Side-chain swaps in a nanobody against a bacterial sulfurtransferase

The target was a sulfurtransferase from a Gammaproteobacteria bacterium, or possibly one domain of that protein.

Target sequence: MALQLDKNGYLNDLEDWDEDAARQLAQLESIQLTEEHWELIELVRRYHMEFDHVPAMRPLVKWVKKIAGPGKGNSIYLHKLFPVSPARQLARISGLPKPTKCL

Starting nanobody sequence: QVQLQESGGGLVQAGGSLRLSCAASGSTDSIKFMGWYRQAPGKEREQVAGISVSGARRYADSVKGRFTISRDNDTVYLQMNSLKPEDTAVYYCAASLNPRALDVGDIDYWGQGTQVTVSS

Folding the sequences together gives this model.
């Protein structure tokens, strides 16, 4: 099924996201998803469910470090999996909304 | 610790629809994945669809576009549309402590199974 994306490459309807949508979004980012990527996808979606916003890089690193440990909760590990912009790439691939300014 | 109770199976004509439900009870806070597996006579049990606590949904290639999994708290549903005789099987609800459950070995709790029969 073809994805419906906005001009910034985010899903128009977040309820349309599934694992196949994630693979398609990753392909647009030139990323082949591995189980290490899926672990981070699960973690960032749990963050969004709990805090109602998309984490920037520093909160993302802290969240991954808290749940998966310092070996994965660091900038080097995140850039290895998401080379261009880990917080942005992970949010897009995970079917999360565009980063917004929340008060 | 966790009990799974399926409902919604039965006999249906090809092209028809069924909706399966599975209610989890007991120590459900630890469940990270719920899904549906099926087993036809002489075949191995296979994952049909699953949903993690993050809302990540997964489908077998043979059911994509026809089946939809959804979750409401501790109850998971499988809407099965455009049913084919090949979908005939016992359908088992499954729950896992692993949000990335894939193989039958990843499943921690099974339901008793509900028969789905699709006649031509």
């Amino acid at each position: 099924m073809a994805l419906q994306l906005d001009k910034n490459g985010y899903l128009n309807d977040l309820e349309d996201w599934d694992e196949d949508a994630a693979r398609q979004l990753a392909q647009l980012e030139s990323i082949q998803l591995t189980e290490e990527h899926w672990e981070l996808i699960e973690l960032v979606r749990r963050y969004h469910m709990e805090f109602d916003h998309v984490p920037a890089m520093r909160p993302l690193v802290k969240w991954v470090k808290k749940i998966a440990g310092p070996g994965k909760g660091n900038s080097i590990y995140l850039h290895k999996l998401f080379p261009v912009s880990p917080a942005r790439q992970l949010a897009r691939i995970s079917g999360l909304p565009k980063p917004t300014k929340c008060l | 610790q966790v009990q799974l109770q399926e409902s919604g199976g039965g006999l249906v004509q090809a092209g028809g629809s069924l909706r399966l439900s599975c209610a989890a009870s007991g120590s459900t806070d630890s469940i990270k994945f719920m899904g549906w597996y099926r087993q036809a006579p002489g075949k191995e049990r296979e994952q049909v669809a699953g949903i993690s606590v993050s809302g990540a949904r997964r489908y077998a290639d043979s059911v994509k576009g026809r089946f939809t999994i959804s979750r409401d708290n501790d109850t998971v549903y499988l809407q099965m549309n455009s049913l084919k005789p090949e979908d005939t099987a016992v359908y088992y609800c499954a729950a896992s402590l692993n949000p990335r459950a894939l193989d039958v070995g990843d499943i921690d709790y099974w339901g008793q199974g509900t028969q789905v029969t699709v006649s031509s």

The site was largely helical and rich in acidic residues, with target Glu19, Asp20, Glu35 and Glu42 lying alongside Trp17, Trp38 and Arg45. The nanobody met it mainly through its second and third binding loops, CDR2 and CDR3. Numbering runs sequentially along each chain, without an antibody scheme, and every swapped residue belongs to the binder. All structures and binding outcomes here were computed, so experiments might show something different.

1. The first mutant had glycine in place of Ser52, alanine in place of Ser54, and isoleucine in place of both Arg58 and Tyr59. The serines had hydrogen-bonded to target Glu42, Arg58 had formed a salt bridge with target Glu19, and Tyr59 had grazed target Asp18. With these swaps, the nanobody ended up a weaker predicted binder than the starting design. No reliable pose emerged, plausibly because so many polar groups went at once.

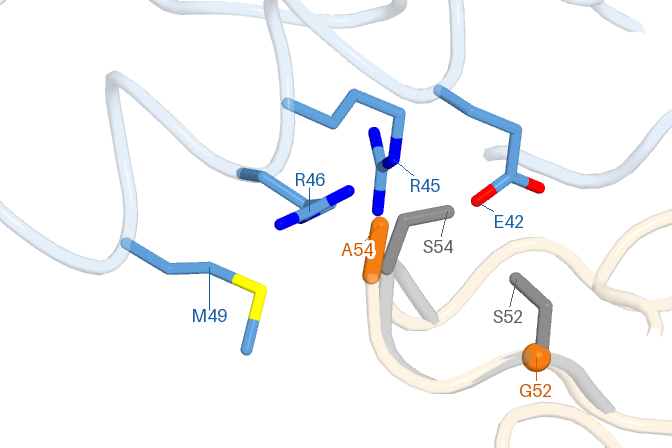
Alanine in place of Ser54 and glycine in place of Ser52 are overlaid on the earlier pose near target Glu42 and Arg45, with old side chains gray, new ones orange and target residues blue. These views use one predicted model apiece and draw its polar contacts as dashes; the description keeps to bonds found in a majority of the models.

2. Tryptophan went in place of Ala56, lysine in place of both Arg57 and Arg58, and arginine in place of Pro99. Ala56 had rested against target Trp17, Arg57 had hydrogen-bonded to the target backbone, Arg58 had paired with target Glu19, and Pro99 had brushed target Glu42. The modelled interface became weaker. The binder could not be placed confidently, suggesting that extra positive charge was not enough for this acidic site.

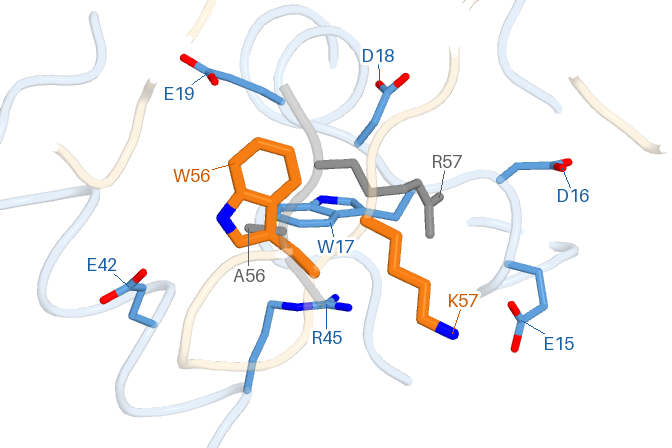
Tryptophan in place of Ala56 and lysine in place of Arg57 appear with target Glu15, Trp17 and Glu19.

3. This mutant carried phenylalanine in place of Tyr59, which had grazed target Asp18, and tyrosine in place of Arg100, which had formed salt bridges with target Glu19 and Glu35 while lying against target Trp38. Relative to the running best, it was a poorer predicted binder. Its pose was uncertain, but tyrosine presumably could not replace arginine's charge pairing.

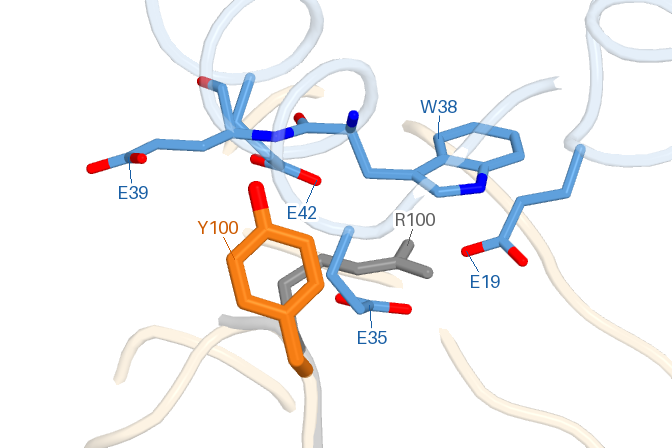
Tyrosine in place of Arg100 is overlaid on the earlier pose near target Glu19, Glu35 and Trp38.

4. Next came lysine in place of Ser54, histidine in place of Arg57, valine in place of Pro99 and isoleucine in place of Arg100. Ser54 and Pro99 had met target Glu42, Arg57 the target backbone, and Arg100 target Glu19 and Glu35. The nanobody ended up weaker in the prediction, with no dependable pose. Losing the Arg100 salt bridges may have contributed.

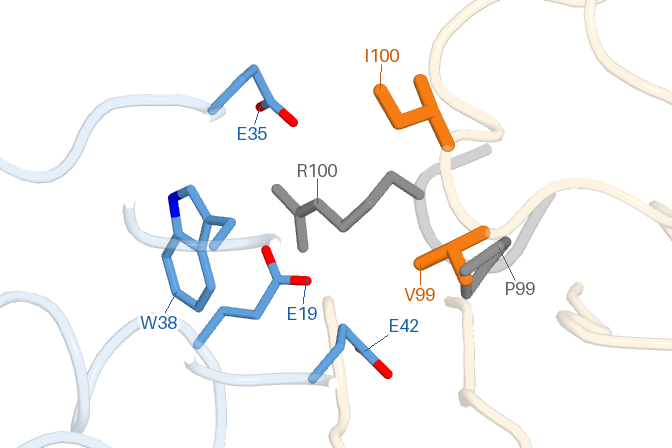
Isoleucine in place of Arg100 and valine in place of Pro99 are overlaid on the earlier pose near target Glu35, Trp38 and Glu42.

5. Tyrosine went in place of both Ala56 and Arg100, which had leaned on target Trp17 and Trp38 respectively. Under these swaps, the computed interface became weaker. No trustworthy pose showed whether the rings met, and any aromatic packing apparently failed to offset the added bulk or lost charge.

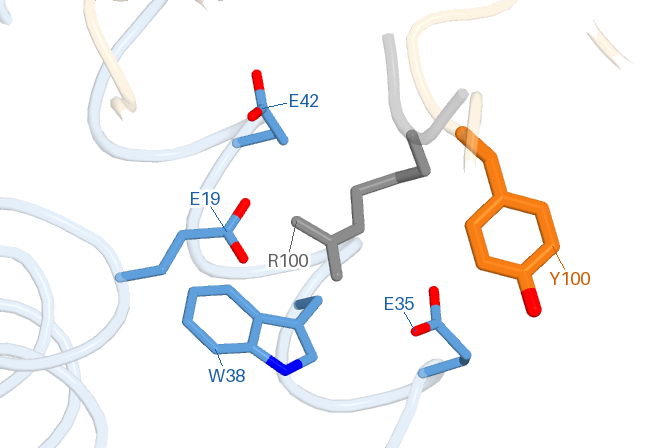
Tyrosine in place of Arg100 is laid onto the earlier pose beside target Glu19, Glu35 and Trp38.

6. This mutant had asparagine in place of Ser52, glycine in place of Ser54, glutamate in place of Arg57 and lysine in place of Arg100. The serines had engaged target Glu42, and both arginines target Glu19, with Arg57 doing so backbone to backbone. Compared with the running best, still the starting design, it was predicted to bind more poorly. Its placement was unclear, and a new negative charge near the target's acids was one possible cause.

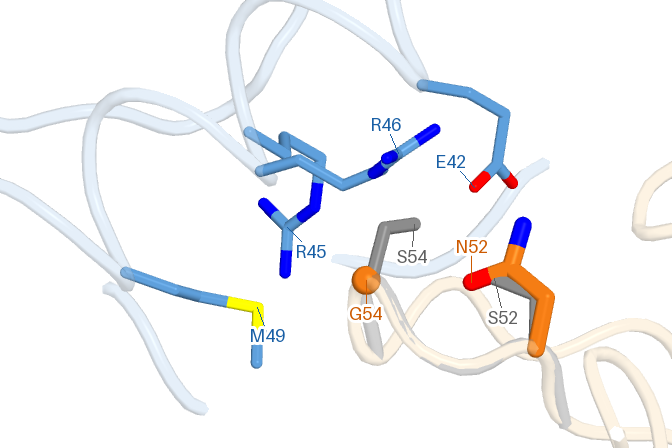
Glycine in place of Ser54 and asparagine in place of Ser52 are overlaid on the earlier pose near target Glu42 and Arg45.

7. Tryptophan went in place of Phe33, a CDR1 residue without steady target contact, and glycine in place of Ser54, which had touched and hydrogen-bonded to target Glu42 and Arg45. The nanobody ended up a far stronger predicted binder and became the running best. Gly54 hydrogen-bonded to both residues through its backbone, while Trp33 made no lasting contact. Binder Pro99 now pressed against target Glu42, and Arg100 lay near the like-charged target Arg23. Glycine may have let the loop sit closer, although an indirect effect of Trp33 could not be excluded.

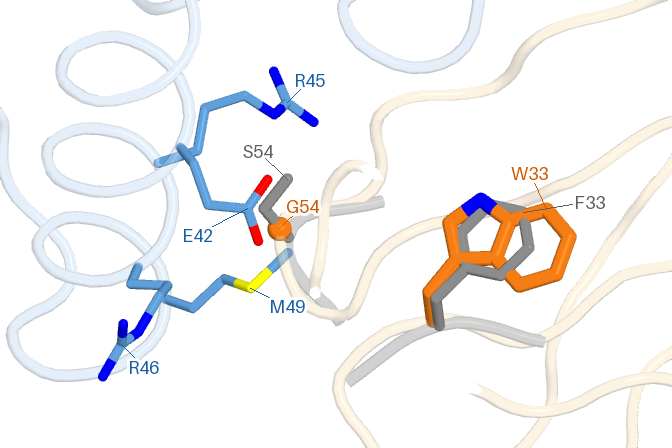
Glycine in place of Ser54 and tryptophan in place of Phe33 are shown with target Glu42 and Arg45.

8. Asparagine went in place of Ser52 and arginine in place of Gly54, both hydrogen-bond partners of target Glu42. Under this pair, the modelled interface became far weaker. No reliable pose remained, perhaps because larger side chains disrupted a close fit against the helix.

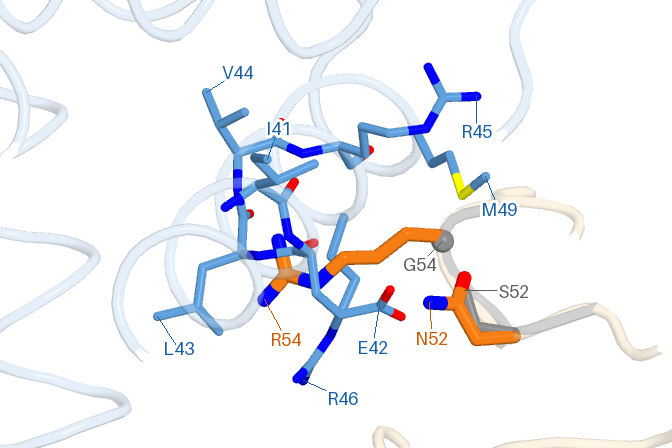
Arginine in place of Gly54 and asparagine in place of Ser52 are overlaid on the earlier pose near target Glu42, Arg45 and Arg46.

9. This mutant carried arginine in place of Gly55, which had skimmed target Trp17, Arg45 and Met49, and proline in place of Arg100, the partner of target Glu19 and Glu35. Relative to the running best, it was a far poorer predicted binder. Its contacts were uncertain, but proline removed a charge and may also have distorted CDR3.

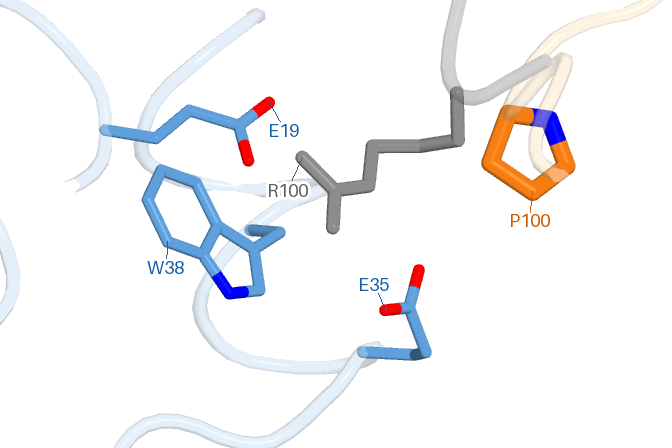
Proline in place of Arg100 is overlaid on the earlier pose near target Glu19, Glu35 and Trp38.

10. Histidine went in place of Val53, which had lightly touched target Glu42, Arg46 and Met49, and isoleucine in place of Ala56, which had rested on target Trp17. The nanobody ended up a stronger predicted binder, and both swaps were kept. His53 stayed peripheral, whereas Ile56 nestled among target Trp17, Glu19, Trp38, Ile41 and Glu42. Filling this partly hydrophobic hollow was the likelier explanation, though neither swap was tested alone.

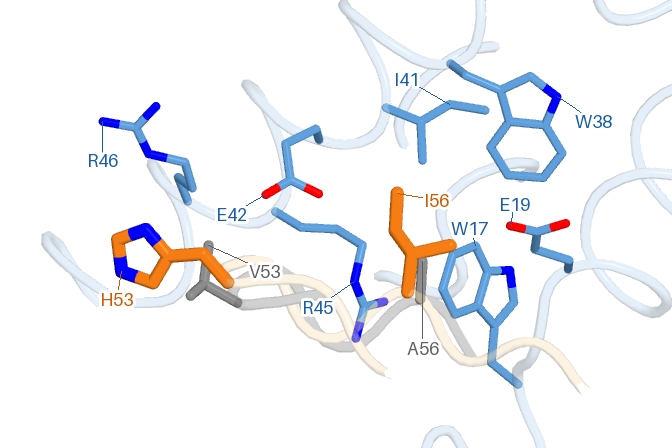
Isoleucine in place of Ala56 and histidine in place of Val53 appear with target Trp17, Trp38, Ile41 and Glu42.

11. Tyrosine went in place of Ile56, the occupant of that hollow, and lysine in place of Arg58, which had paired with target Glu19. The computed interface became far weaker, and no convincing pose was found. The ring may have been too large, and lysine may have lacked arginine's reach.

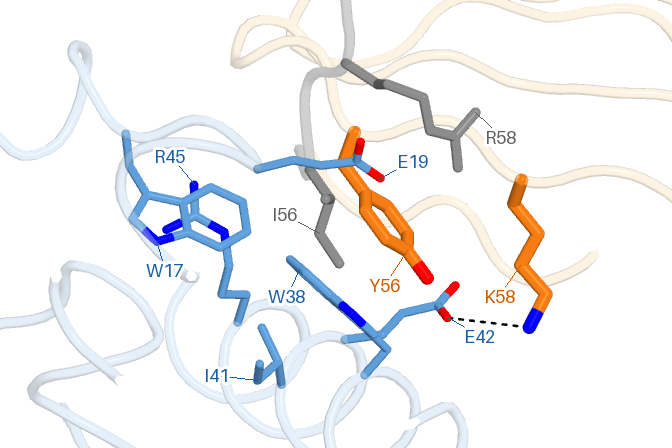
Tyrosine in place of Ile56 and lysine in place of Arg58 appear with target Trp17, Glu19 and Trp38.

12. This mutant had valine in place of Ile56 and leucine in place of Arg100, both of which had contacted target Glu19 and Trp38. Against the running best, it was predicted to bind far more poorly, and it could not be placed reliably. Valine trimmed just one carbon, so the lost salt bridges seemed the likelier cause.

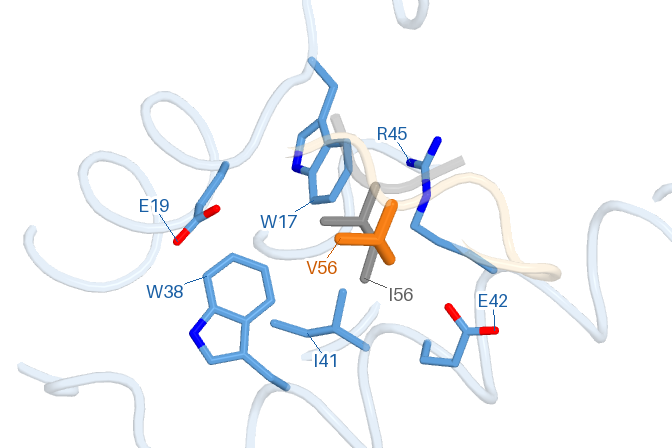
Valine in place of Ile56 is shown with target Trp17, Trp38 and Ile41.

13. Phenylalanine went in place of Asp29 in CDR1, while CDR3 received glutamate in place of Leu97, arginine in place of Asn98 and aspartate in place of Leu102. Leu102 had brushed target Glu35, and the rest had made no steady contact. The nanobody ended up a stronger predicted binder, and all four swaps were carried forward. None of the new residues touched the target consistently, although binder Arg57 now lay against target Asp18 and near the like-charged target Arg45. These contacts did not clearly explain the gain.

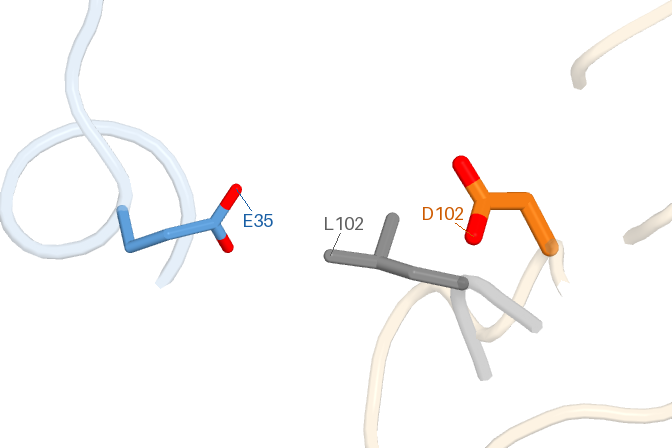
Aspartate in place of Leu102 is shown with target Glu35.

14. Glutamate went in place of Gly54, whose backbone had bonded to target Glu42 and Arg45, and lysine in place of Arg57, which had run along target Trp17, Asp18 and Glu19. Under these swaps, the modelled interface became far weaker. Glu54 gained a salt bridge with target Arg46, and Lys57 kept the backbone bonds. However, Ser52 lost its hydrogen bond to target Glu42, and Ile56 lost touch with target Ile41. The new salt bridge seemed to come at the cost of the loop's overall fit.

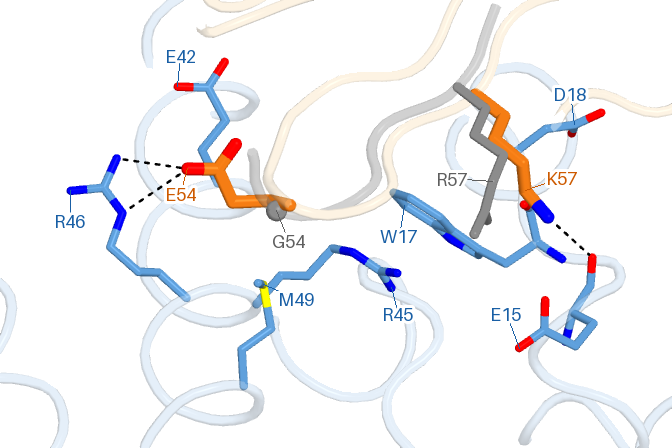
Lysine in place of Arg57 and glutamate in place of Gly54 appear with target Trp17, Asp18, Glu42 and Arg46.

15. This mutant carried phenylalanine in place of Gly54, beside target Glu42 and Arg45, and asparagine in place of Ile56, against target Trp17 and Trp38. Relative to the running best, it was a far poorer predicted binder, with no settled pose. A ring probably crowded the helix, and a polar amide would be ill suited to the hollow.

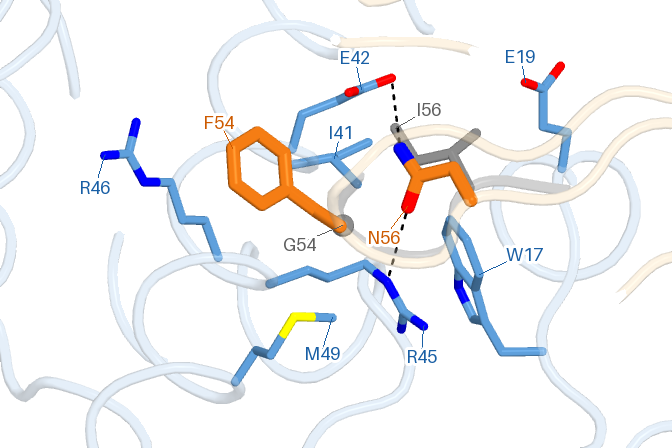
Asparagine in place of Ile56 and phenylalanine in place of Gly54 appear with target Trp17, Ile41 and Glu42.

16. CDR2 received threonine in place of Ser52, alanine in place of Gly55, leucine in place of Arg57 and tryptophan in place of Tyr59. Their target neighbours had included Glu42, Arg45, Trp17 and Asp18, respectively. The nanobody ended up a far weaker predicted binder. Thr52 and Trp59 preserved the old contacts, and Ala55 gained a backbone hydrogen bond to target Arg45. But Leu57 lacked the bond to the backbone of target Trp17, and binder Arg58 now sat near the positive target Arg23. Either change might have hurt.

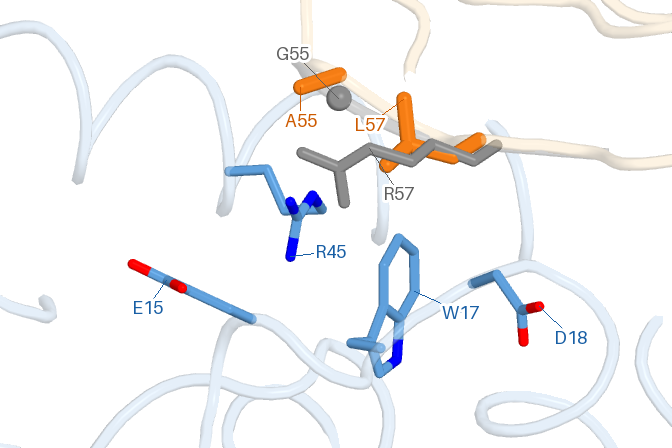
Leucine in place of Arg57 and alanine in place of Gly55 appear with target Trp17, Asp18 and Arg45.

17. Threonine went in place of Gly54, which had bonded to target Glu42 and Arg45, and phenylalanine in place of Ile56, which had filled the hollow. The computed interface became far weaker. No dependable pose emerged, and excess bulk at either position was a reasonable suspect.

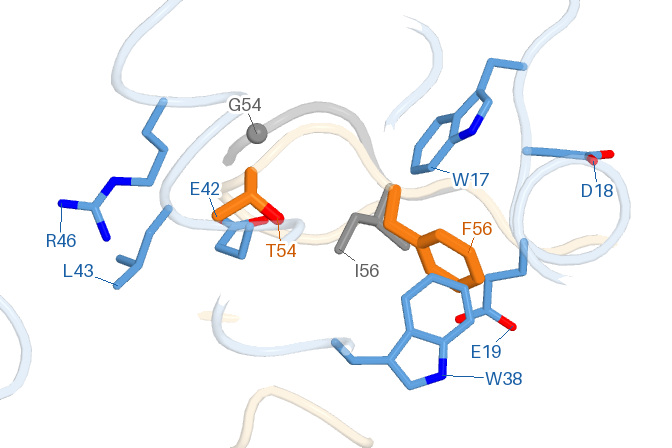
Phenylalanine in place of Ile56 and threonine in place of Gly54 are overlaid on the earlier pose near target Trp17, Trp38 and Glu42.

18. This mutant had tyrosine in place of Gly54, next to target Glu42 and Arg45, and glutamate in place of Arg58, the salt-bridge partner of target Glu19. Compared with the running best, it was predicted to bind far more poorly. Its pose was unresolved, but crowding at the helix and repulsion from target Glu19 were both plausible.

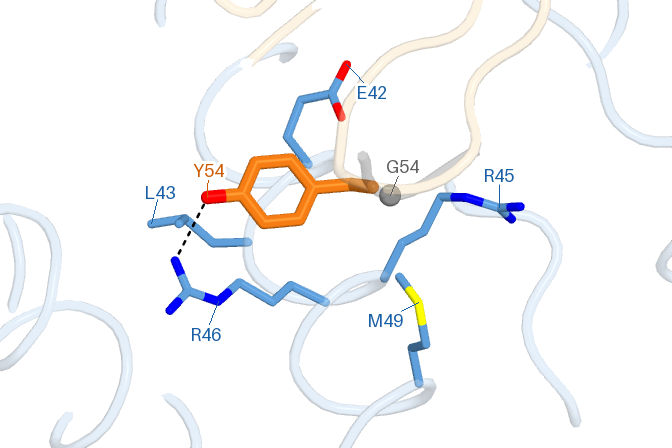
Tyrosine in place of Gly54 is shown with target Glu42, Arg45 and Arg46.

19. Proline went in place of Arg57 and threonine in place of Arg58, which had held target Glu19 by a backbone hydrogen bond and a salt bridge respectively. The nanobody ended up a far weaker predicted binder and could not be positioned confidently. Proline lacks a backbone amide hydrogen and threonine lacks a charge, so both links may have failed.

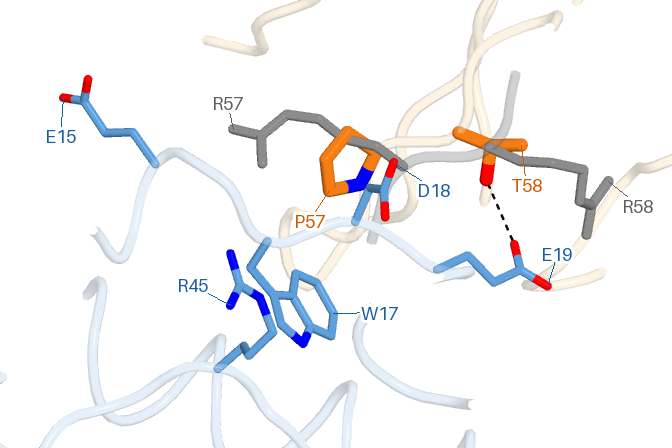
Proline in place of Arg57 and threonine in place of Arg58 appear with target Trp17, Asp18 and Glu19.

The best design overall was mutant 13, which had a confidently modelled interface and was predicted to bind far better than the start. Its new residues were Phe29, Trp33, His53, Gly54, Ile56, Glu97, Arg98 and Asp102.

Final sequence: QVQLQESGGGLVQAGGSLRLSCAASGSTFSIKWMGWYRQAPGKEREQVAGISHGGIRRYADSVKGRFTISRDNDTVYLQMNSLKPEDTAVYYCAASERPRADDVGDIDYWGQGTQVTVSS

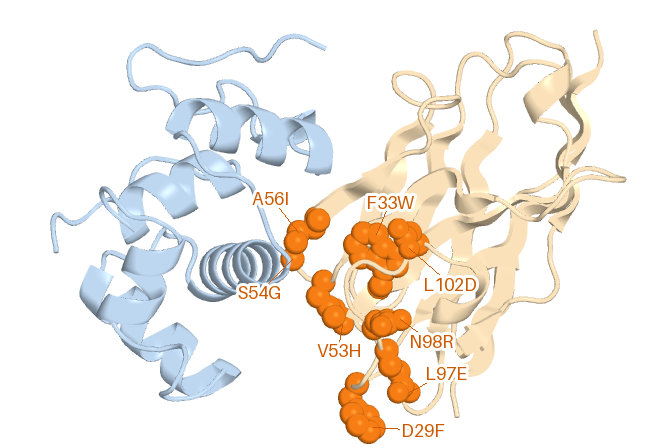
The whole final complex is shown with the target pale blue, the binder pale orange and the side chains that differ from the start as orange spheres.

The predictions favored a close-fitting CDR2. On the binder, that meant a small hydroxyl side chain at position 52 for target Glu42, glycine at 54 for backbone bonds to target Glu42 and Arg45, and isoleucine at 56 for the hollow lined by target Trp17, Trp38 and Ile41. Binder Arg57 held the target backbone and, with Tyr59, rested against target Asp18. Positive side chains were favored where they met particular acids: Arg58 with target Glu19, the never-varied framework Lys64 with target Asp20, and Arg100 with target Glu19 and Glu35.

The predictions disfavored mutants with bulk at position 54, aromatic or polar residues at 56, or any tested replacement of Ser52, Arg57, Arg58 or Arg100, even lysine for arginine. Because the swaps always came in groups, these preferences were inferred from recurring patterns, and none was established for a single residue alone.